A minibinder for the CheW domain protein of Nitrosococcus

A tyrosine on a strand of the target, the CheW domain protein from Nitrosococcus, offered both an aromatic ring and a hydroxyl at a largely nonpolar site. Every structure and binding effect described here was computed, not measured.

Target sequence: MTKSQLSISNTTVKSCPHDDQASSKPQSGNLVPSILIPLQDQTLLLPRTAIAEVIPYRAPDPLQGAPQWLYGTLRWREQLLLLISFEALQRKPTPSLSKQTRIVVFNTVTSLSKRKFYALIIQGIPQLILARADNLSASPKPPNSPLLYCCAEINQCPVVIPNLGYLEETLQRCVTG

Starting binder: MVYQAAKDIHKSLSKKVQKVFSKIFKDYTKKNPKKTDKQIIDYLILKILQYLGYGPDYVLKKN

Modelled complex:
């Protein structure tokens, strides 16, 4: 349960913003409760509602013939999740496992699949943040992959906003075809 | 057009969502004639986050 704050705290640390108000409820059009998801060399910015759960790393059961970015399956809440690497989807090296490695379970946003969930390997603890028009700024650098809507900054921290629709289409084509 | 980034974002959306974002863009630029292209793109990025979390109908309710 997240407590609300009416005021915004200033921080002297510029690398990561503090979250003074985060909610799972829908917000007005000028404020979006969001989450920062740490990867190896990127940070994803997504709305809080995109995430179902963060769990400790567990080795997946491998799928024969799967591409490098599809690690395999995990049992979670009586169902199988496909576990993927967002870095490898972008044709970057897969991240090394570490004590910081966790798994984030995403709510499927498209209707392309019967699966209601899928999972990503991440590197650290996701952080809550309130996205606003006054703290979110597009980067002039164009995205270098169809998996990204854009590169941006939030509270002056570099982030990318993933194209979850393209990601889910890619995953569906892989497992059905 | 605004920035190439705005064109690329629009093309990455489905046709139904493209209609929603075209309306948001048109309405926002009308209400805010002094905002720069960058300020408009920044607003659209916020709307993309809202869309990803709550779908197109919620985004339209607050415009």
């Amino acid at each position: 349960m997240t407590k609300s704050q009416l005021s915004i705290s200033n921080t002297t640390v510029k690398s990561c913003p503090h979250d003074d108000q985060a909610s799972s409820k829908p917000q007005s059009g000028n404020l979006v409760p969001s989450i920062l998801i740490p990867l190896q060399d990127q940070t994803l910015l997504l709305p809080r509602t995109a995430i179902a759960e963060v769990i400790p790393y567990r080795a997946p059961d491998p799928l024969q013939g799967a591409p490098q970015w599809l690690y395999g399956t995990l049992r979670w809440r009586e169902q199988l999740l496909l576990l993927i690497s967002f870095e490898a989807l972008q044709r970057k090296p897969t991240p090394s496992l570490s004590k910081q490695t966790r798994i984030v379970v995403f709510n499927t946003v498209t209707s392309l699949s019967k699966r209601k969930f899928y999972a990503l390997i991440i590197q650290g603890i996701p952080q809550l943040i309130l996205a606003r028009a006054d703290n979110l700024s597009a980067s002039p650098k164009p995205p270098n992959s169809p998996l990204l809507y854009c590169c941006a900054e939030i509270n002056q921290c570099p982030v990318v906003i993933p194209n979850l629709g393209y990601l889910e289409e890619t995953l569906q084509r892989c497992v059905t075809g | 057009m605004v920035y190439q980034a705005a064109k690329d974002i629009h093309k990455s959306l489905s046709k139904k969502v493209q209609k929603v974002f075209s309306k948001i863009f048109k309405d926002y630029t009308k209400k805010n004639p002094k905002k720069t292209d960058k300020q408009i793109i920044d607003y659209l990025i916020l709307k993309i986050l809202q869309y990803l979390g709550y779908g197109p109908d919620y985004v339209l309710k607050k415009n």

That tyrosine, target Tyr149, lay against the binder's first and third helices. Each round mutated the baseline, meaning the best binder so far, and mutations were kept only where stated.

1. Leu13Tyr and Asp42Trp replaced a loop leucine touching target Tyr149 and a third-helix aspartate that met target Ser137 and hydrogen-bonded to the Ala138 backbone. Predicted affinity sank below the baseline. The variant could not be placed reliably, and excess bulk was one possible cause.

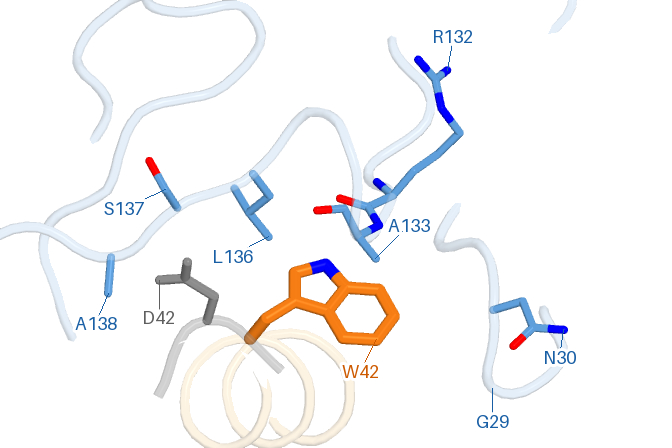
Asp42Trp near target Ala133, Leu136, Ser137 and Ala138, with the old side chain gray, the new one orange and target residues blue. Here and below, any dashes link polar atoms that lie close in one sampled model; the text counts only contacts that most of the models share.

2. Leu13Phe altered the same contact with target Tyr149, while Lys38Met removed a third-helix lysine hydrogen-bonded to target Ser137 and the Ala138 backbone. The pair diminished modelled binding. No dependable structure emerged, though methionine could not have supplied the lysine's hydrogen bonds.

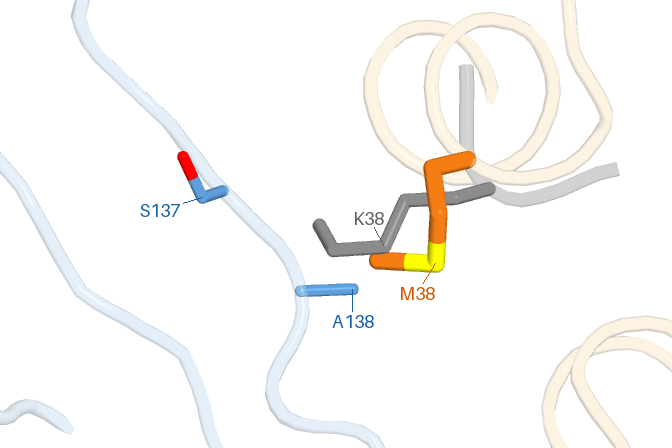
Lys38Met beside target Ser137 and Ala138.

3. Ala6Ile and Tyr43Glu changed first- and third-helix residues that lacked lasting target contacts. Predicted binding persisted about unchanged. The binder shifted, but neither new side chain engaged the target, which may explain the tolerance.

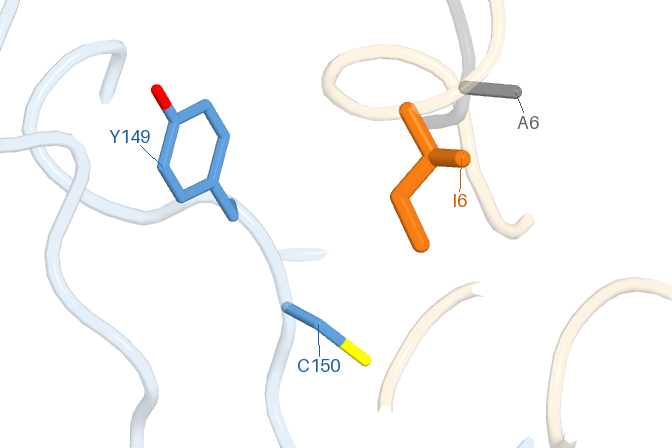
Ala6Ile near target Tyr149 and Cys150, with the old binder overlaid on the new pose.

4. Ser12Leu replaced a first-helix serine against target Tyr149, and Lys47Asn a third-helix lysine that grazed target Gly29. The computed verdict was a loss. The complex was too uncertain to implicate either mutation.

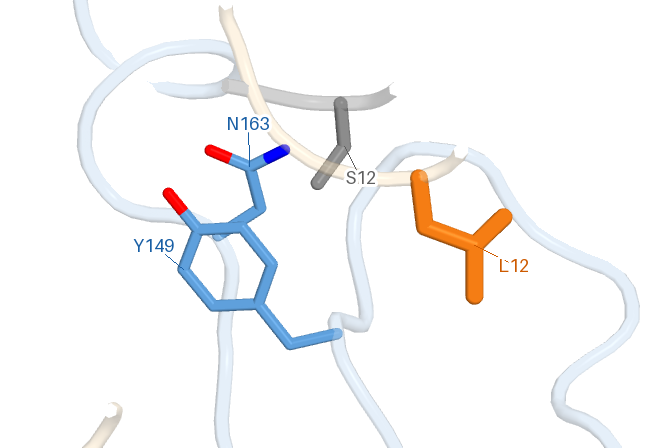
Ser12Leu beside target Tyr149 and Asn163.

5. Asp42Trp, now alone, removed the aspartate that met target Ser137 and Ala138. Expected affinity fell below the baseline. No trustworthy placement resulted, possibly because the indole was too large for the space between helix and target.

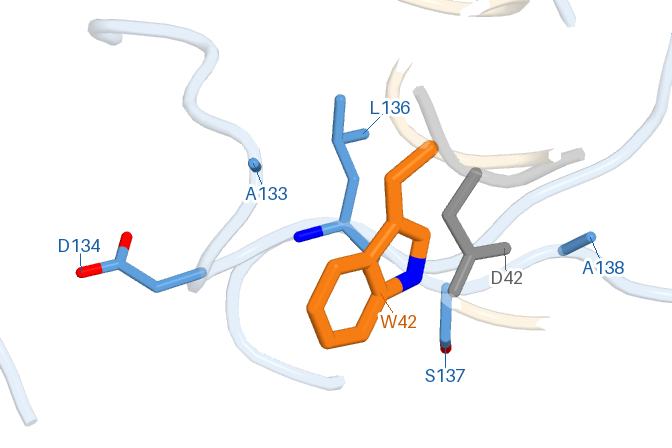
Asp42Trp among target Ala133, Asp134, Leu136, Ser137 and Ala138.

6. Leu13Phe, beside target Tyr149, was paired with Leu49Ala, which shortened a third-helix leucine nestled against target Leu45, Leu46 and Ile161. Together they greatly diminished predicted binding. The binder's position was unresolved, but vacating that hydrophobic patch plausibly contributed.

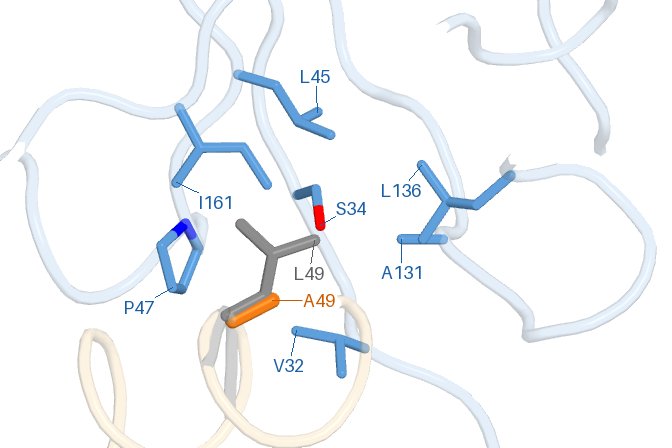
Leu49Ala facing target Val32, Leu45, Pro47 and Ile161.

7. Asp42Gly removed the side chain that touched target Ser137 and bonded to the Ala138 backbone. Modelled binding improved, and the mutation entered the baseline. Gly42 only grazed target Ala133 and Leu136, binder Ile41 reached target Ala138, and binder Lys38 lost its hydrogen bonds. Relief from bulk or charge beside a nonpolar surface probably outweighed the lost bonds.

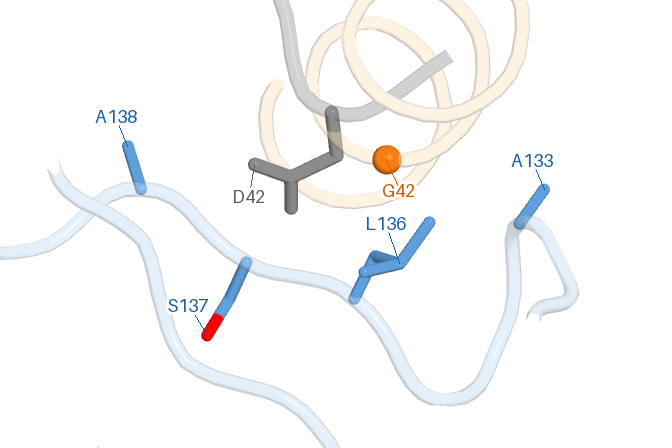
Asp42Gly near target Ala133, Leu136, Ser137 and Ala138.

8. Leu13Met changed the loop contact with target Tyr149, and Val17Glu a second-helix valine with no lasting target partner. The predicted verdict was a large gain, and both were kept. Met13 still lay against the tyrosine, while Glu17 both touched it and hydrogen-bonded to it. In the binder's fourth helix, Pro56 and Asp57 reached target Val109 to Ser111. A flexible methionine and a carboxylate able to accept the hydroxyl's hydrogen may have suited the tyrosine, but neither was tested alone.

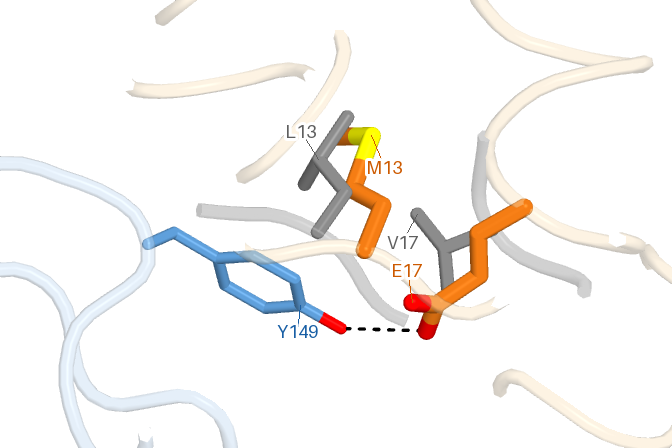
Leu13Met and Val17Glu around target Tyr149.

9. Leu52Tyr enlarged a third-helix residue touching target Pro47, Tyr149 and Leu164. Computed affinity dropped below the baseline. Tyr52 hydrogen-bonded to target Tyr149 and the Pro162 and Leu164 backbones, but binder Leu49 lost target Ile161. The ring may have won its bonds at the expense of neighboring packing.

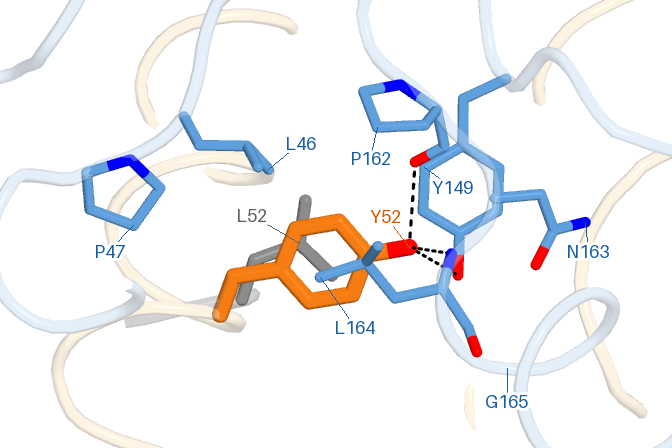
Leu52Tyr among target Leu46, Pro47, Tyr149, Pro162 and Leu164.

10. Asp57Glu lengthened a fourth-helix residue that touched target Thr110 and hydrogen-bonded to Ser111. It conferred essentially no change in predicted binding. Glu57 held no lasting contact, suggesting that these peripheral interactions contributed little.

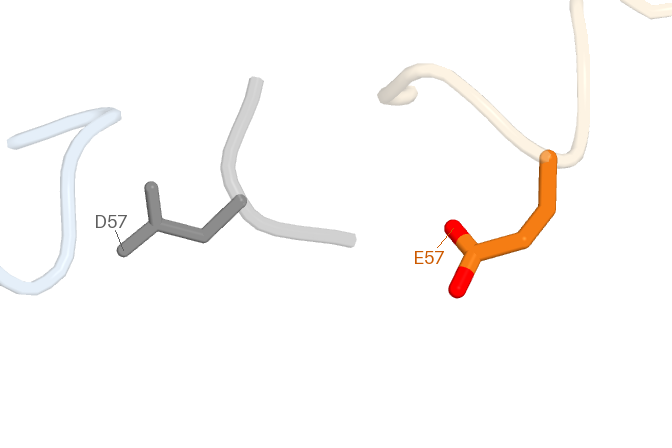
Asp57Glu, with the old binder overlaid on the new pose and no target residue near enough to draw.

11. Gly42Ala added a methyl where glycine grazed target Ala133 and Leu136, and Leu52Ile reshaped the contact with target Pro47, Tyr149 and Leu164. Modelled binding stayed about the same. Ala42 settled against both neighbors, and Ile52 exchanged target Leu164 for target Leu46. Both modest changes seemed tolerated, although opposing effects could have cancelled.

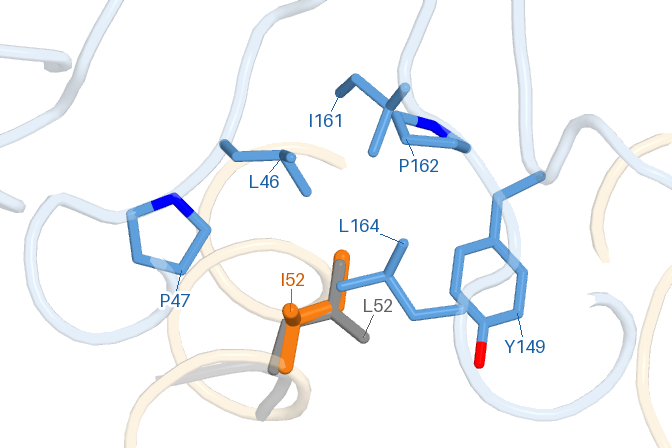
Leu52Ile beside target Leu46, Pro47, Tyr149 and Leu164.

12. Tyr43Phe altered a residue skimming target Ala133, and Leu46Ile a third-helix leucine cradled by target Asn30, Val32, Ala131, Arg132, Ala133 and Leu136. The computed verdict was neutral. Both replacements kept those contacts, probably because size and hydrophobicity changed little.

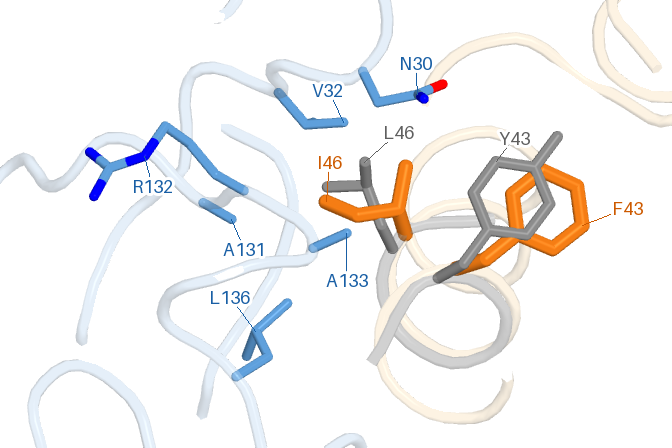
Leu46Ile and Tyr43Phe near target Val32, Ala131, Ala133 and Leu136.

13. Met13Gln put an amide where methionine met target Tyr149, and Leu49Phe a ring where leucine met target Leu45, Leu46 and Ile161. Predicted affinity sank far below the baseline. Gln13 kept its partner and Phe49 additionally reached target Val32, Ser34 and Pro47, but binder Glu17 no longer rested against the tyrosine. Crowding by the ring, the amide's polarity, or both could have been responsible.

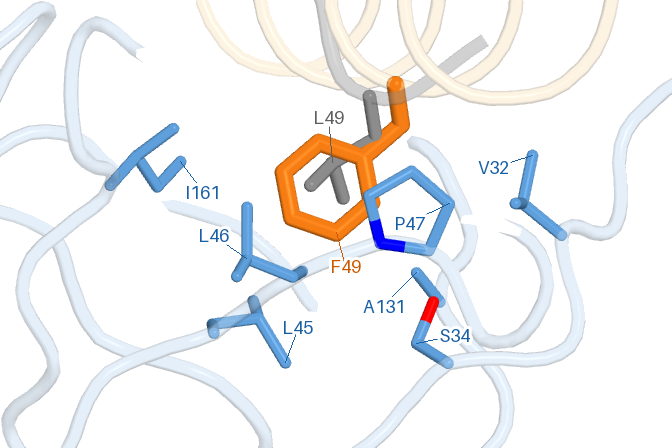
Leu49Phe among target Val32, Ser34, Leu45, Leu46, Pro47 and Ile161.

14. Leu46Glu and Leu49Phe replaced the leucines facing target Val32 and Leu136, and target Leu45 and Ile161, respectively. They sharply diminished expected binding. Phe49 spread as before, while Glu46 retained only target Asn30. The charge probably suited the nonpolar surface poorly, though the ring may have shared the blame.

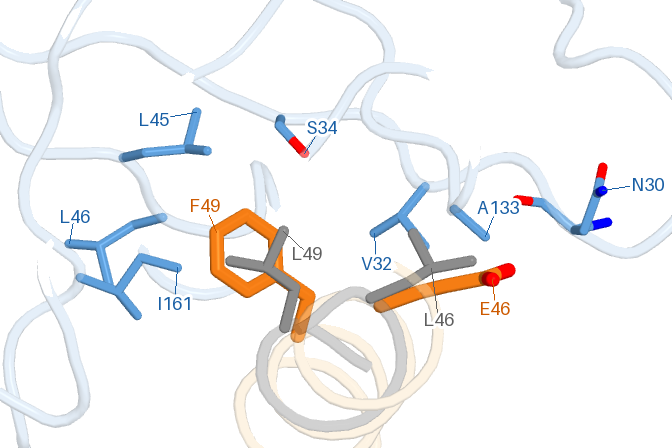
Leu49Phe and Leu46Glu near target Asn30, Val32, Leu45 and Ile161.

15. Ile9Arg changed a first-helix contact with target Cys150, and Ile45Ser a third-helix residue spanning target Leu136, Ser137, Ala138 and Cys150. Computed binding deteriorated. Arg9 still reached the cysteine, but Ser45 kept only target Leu136, so reduced hydrophobic coverage was a likely cost.

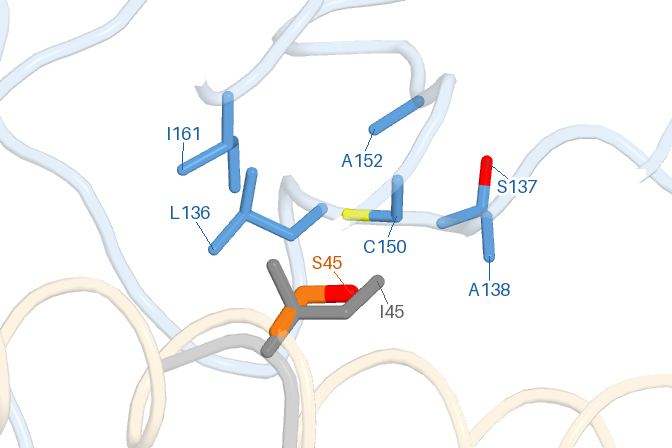
Ile45Ser facing target Leu136, Ser137, Ala138 and Cys150.

16. Leu46Asp replaced the leucine against target Val32, Leu136 and their neighbors, and Tyr51Trp a third-helix residue brushing target Tyr149. The predicted verdict was a loss. Trp51 remained marginal, while Asp46 touched only target Arg132 and Ala133, again suggesting that a carboxylate could not replace aliphatic packing.

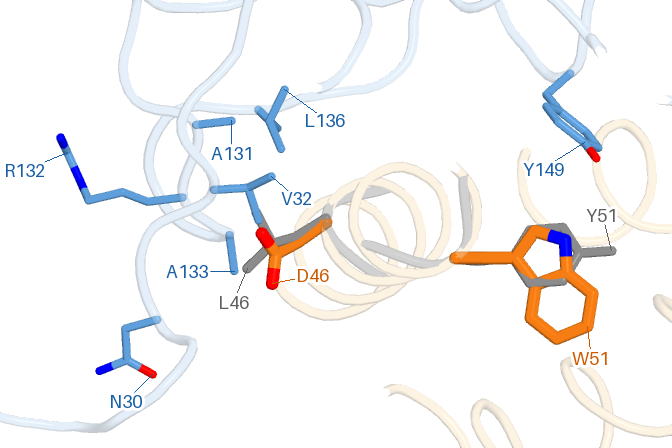
Leu46Asp and Tyr51Trp with target Val32, Arg132, Ala133, Leu136 and Tyr149.

17. Ser12Asn changed a serine now bonded to the backbone of target Tyr149, and Asp57Glu again altered the contact with target Thr110 and Ser111. Modelled affinity stayed roughly level with the baseline. Glu57 disengaged, and Asn12 bonded to the backbones of target Ser145 and Leu148, perhaps an even exchange.

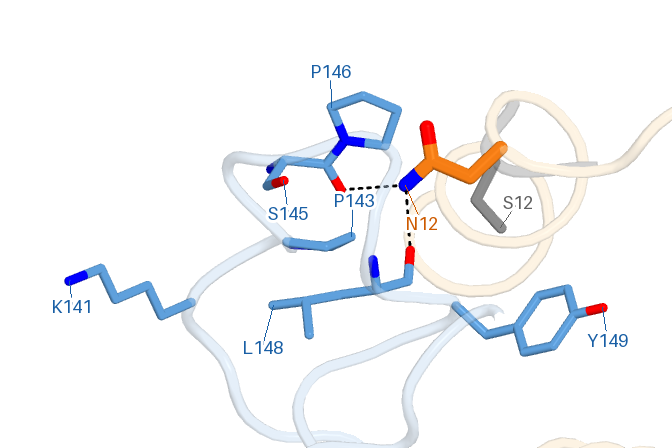
Ser12Asn near target Ser145, Pro146, Leu148 and Tyr149.

18. Ala5Phe enlarged a first-helix residue that just reached target Ala138, while Leu52Ile again altered the contact with target Pro47, Tyr149 and Leu164. The pair improved predicted binding, and both joined the baseline. Phe5 covered target Ala138 and Cys150, and Ile52 met target Leu46, Pro47 and Tyr149. Since Leu52Ile had belonged to a neutral pair, the ring's added packing was a plausible explanation, but no variant isolated it.

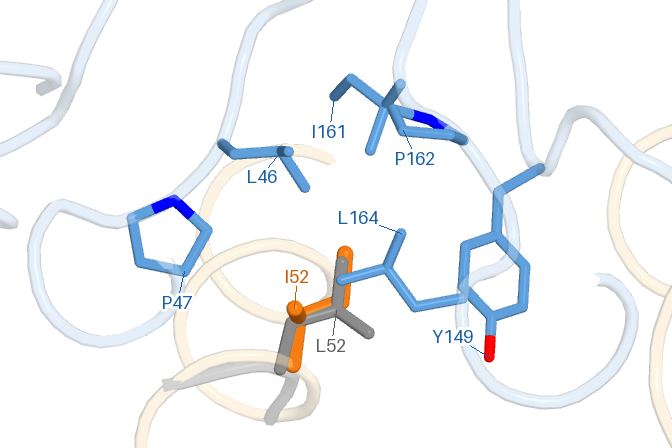
Leu52Ile among target Leu46, Pro47, Tyr149 and Ile161.

19. Leu46Ala trimmed the leucine against target Asn30, Val32, Ala131, Arg132 and Leu136, and Ile52Lys placed a charge where isoleucine met target Leu46, Pro47 and Tyr149. Computed binding deteriorated severely. Ala46 scarcely reached the target, and Lys52 hydrogen-bonded to target Tyr149 but left target Leu46. The new bond apparently could not repay the lost hydrophobic packing.

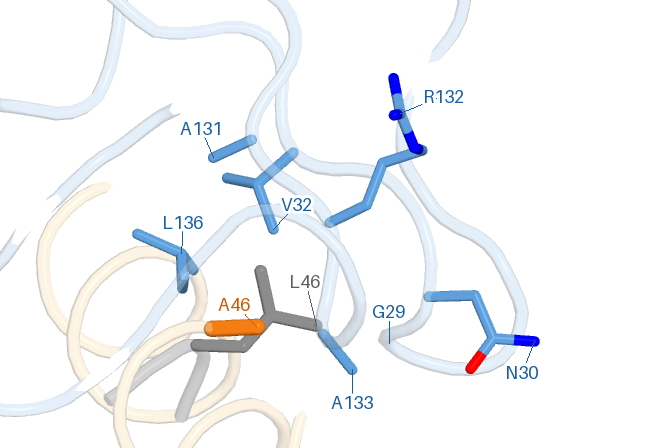
Leu46Ala facing target Asn30, Val32, Ala131, Arg132 and Leu136.

The best design was that of round 18, carrying Ala5Phe, Leu13Met, Val17Glu, Asp42Gly and Leu52Ile. Its predicted binding ranked far above the start's, and its interface was modelled with confidence.

Final binder: MVYQFAKDIHKSMSKKEQKVFSKIFKDYTKKNPKKTDKQIIGYLILKILQYIGYGPDYVLKKN

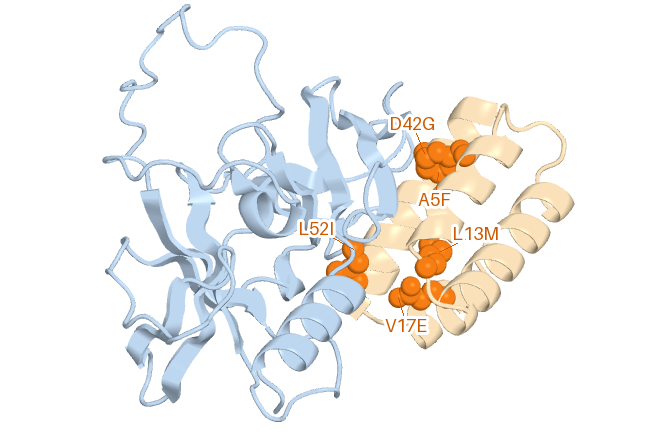
The whole final complex, with the target pale blue, the binder pale orange and side chains that differ from the start as orange spheres.

The predictions favored an aliphatic face on the binder's third helix: isoleucine at 45 against target Leu136, leucine or isoleucine at 46 against target Val32 and Leu136, leucine at 49 against target Leu45, Leu46 and Ile161, and isoleucine or leucine at 52 against target Pro47 and Tyr149. They also favored glycine or perhaps alanine at binder position 42, binder Met13 and Glu17 together around target Tyr149, and, alongside Ile52, binder Phe5 over target Ala138 and Cys150. Binder positions 6, 43 and 57 tolerated the changes tried.

The predictions disfavored tryptophan at binder position 42 and tyrosine at 52. On the evidence of paired mutations only, they also disfavored aromatics or glutamine at 13, acids or alanine at 46, alanine or phenylalanine at 49, serine at 45 and lysine at 52. Along the third helix, a well-fitted nonpolar side chain generally counted for more than extra hydrogen bonds.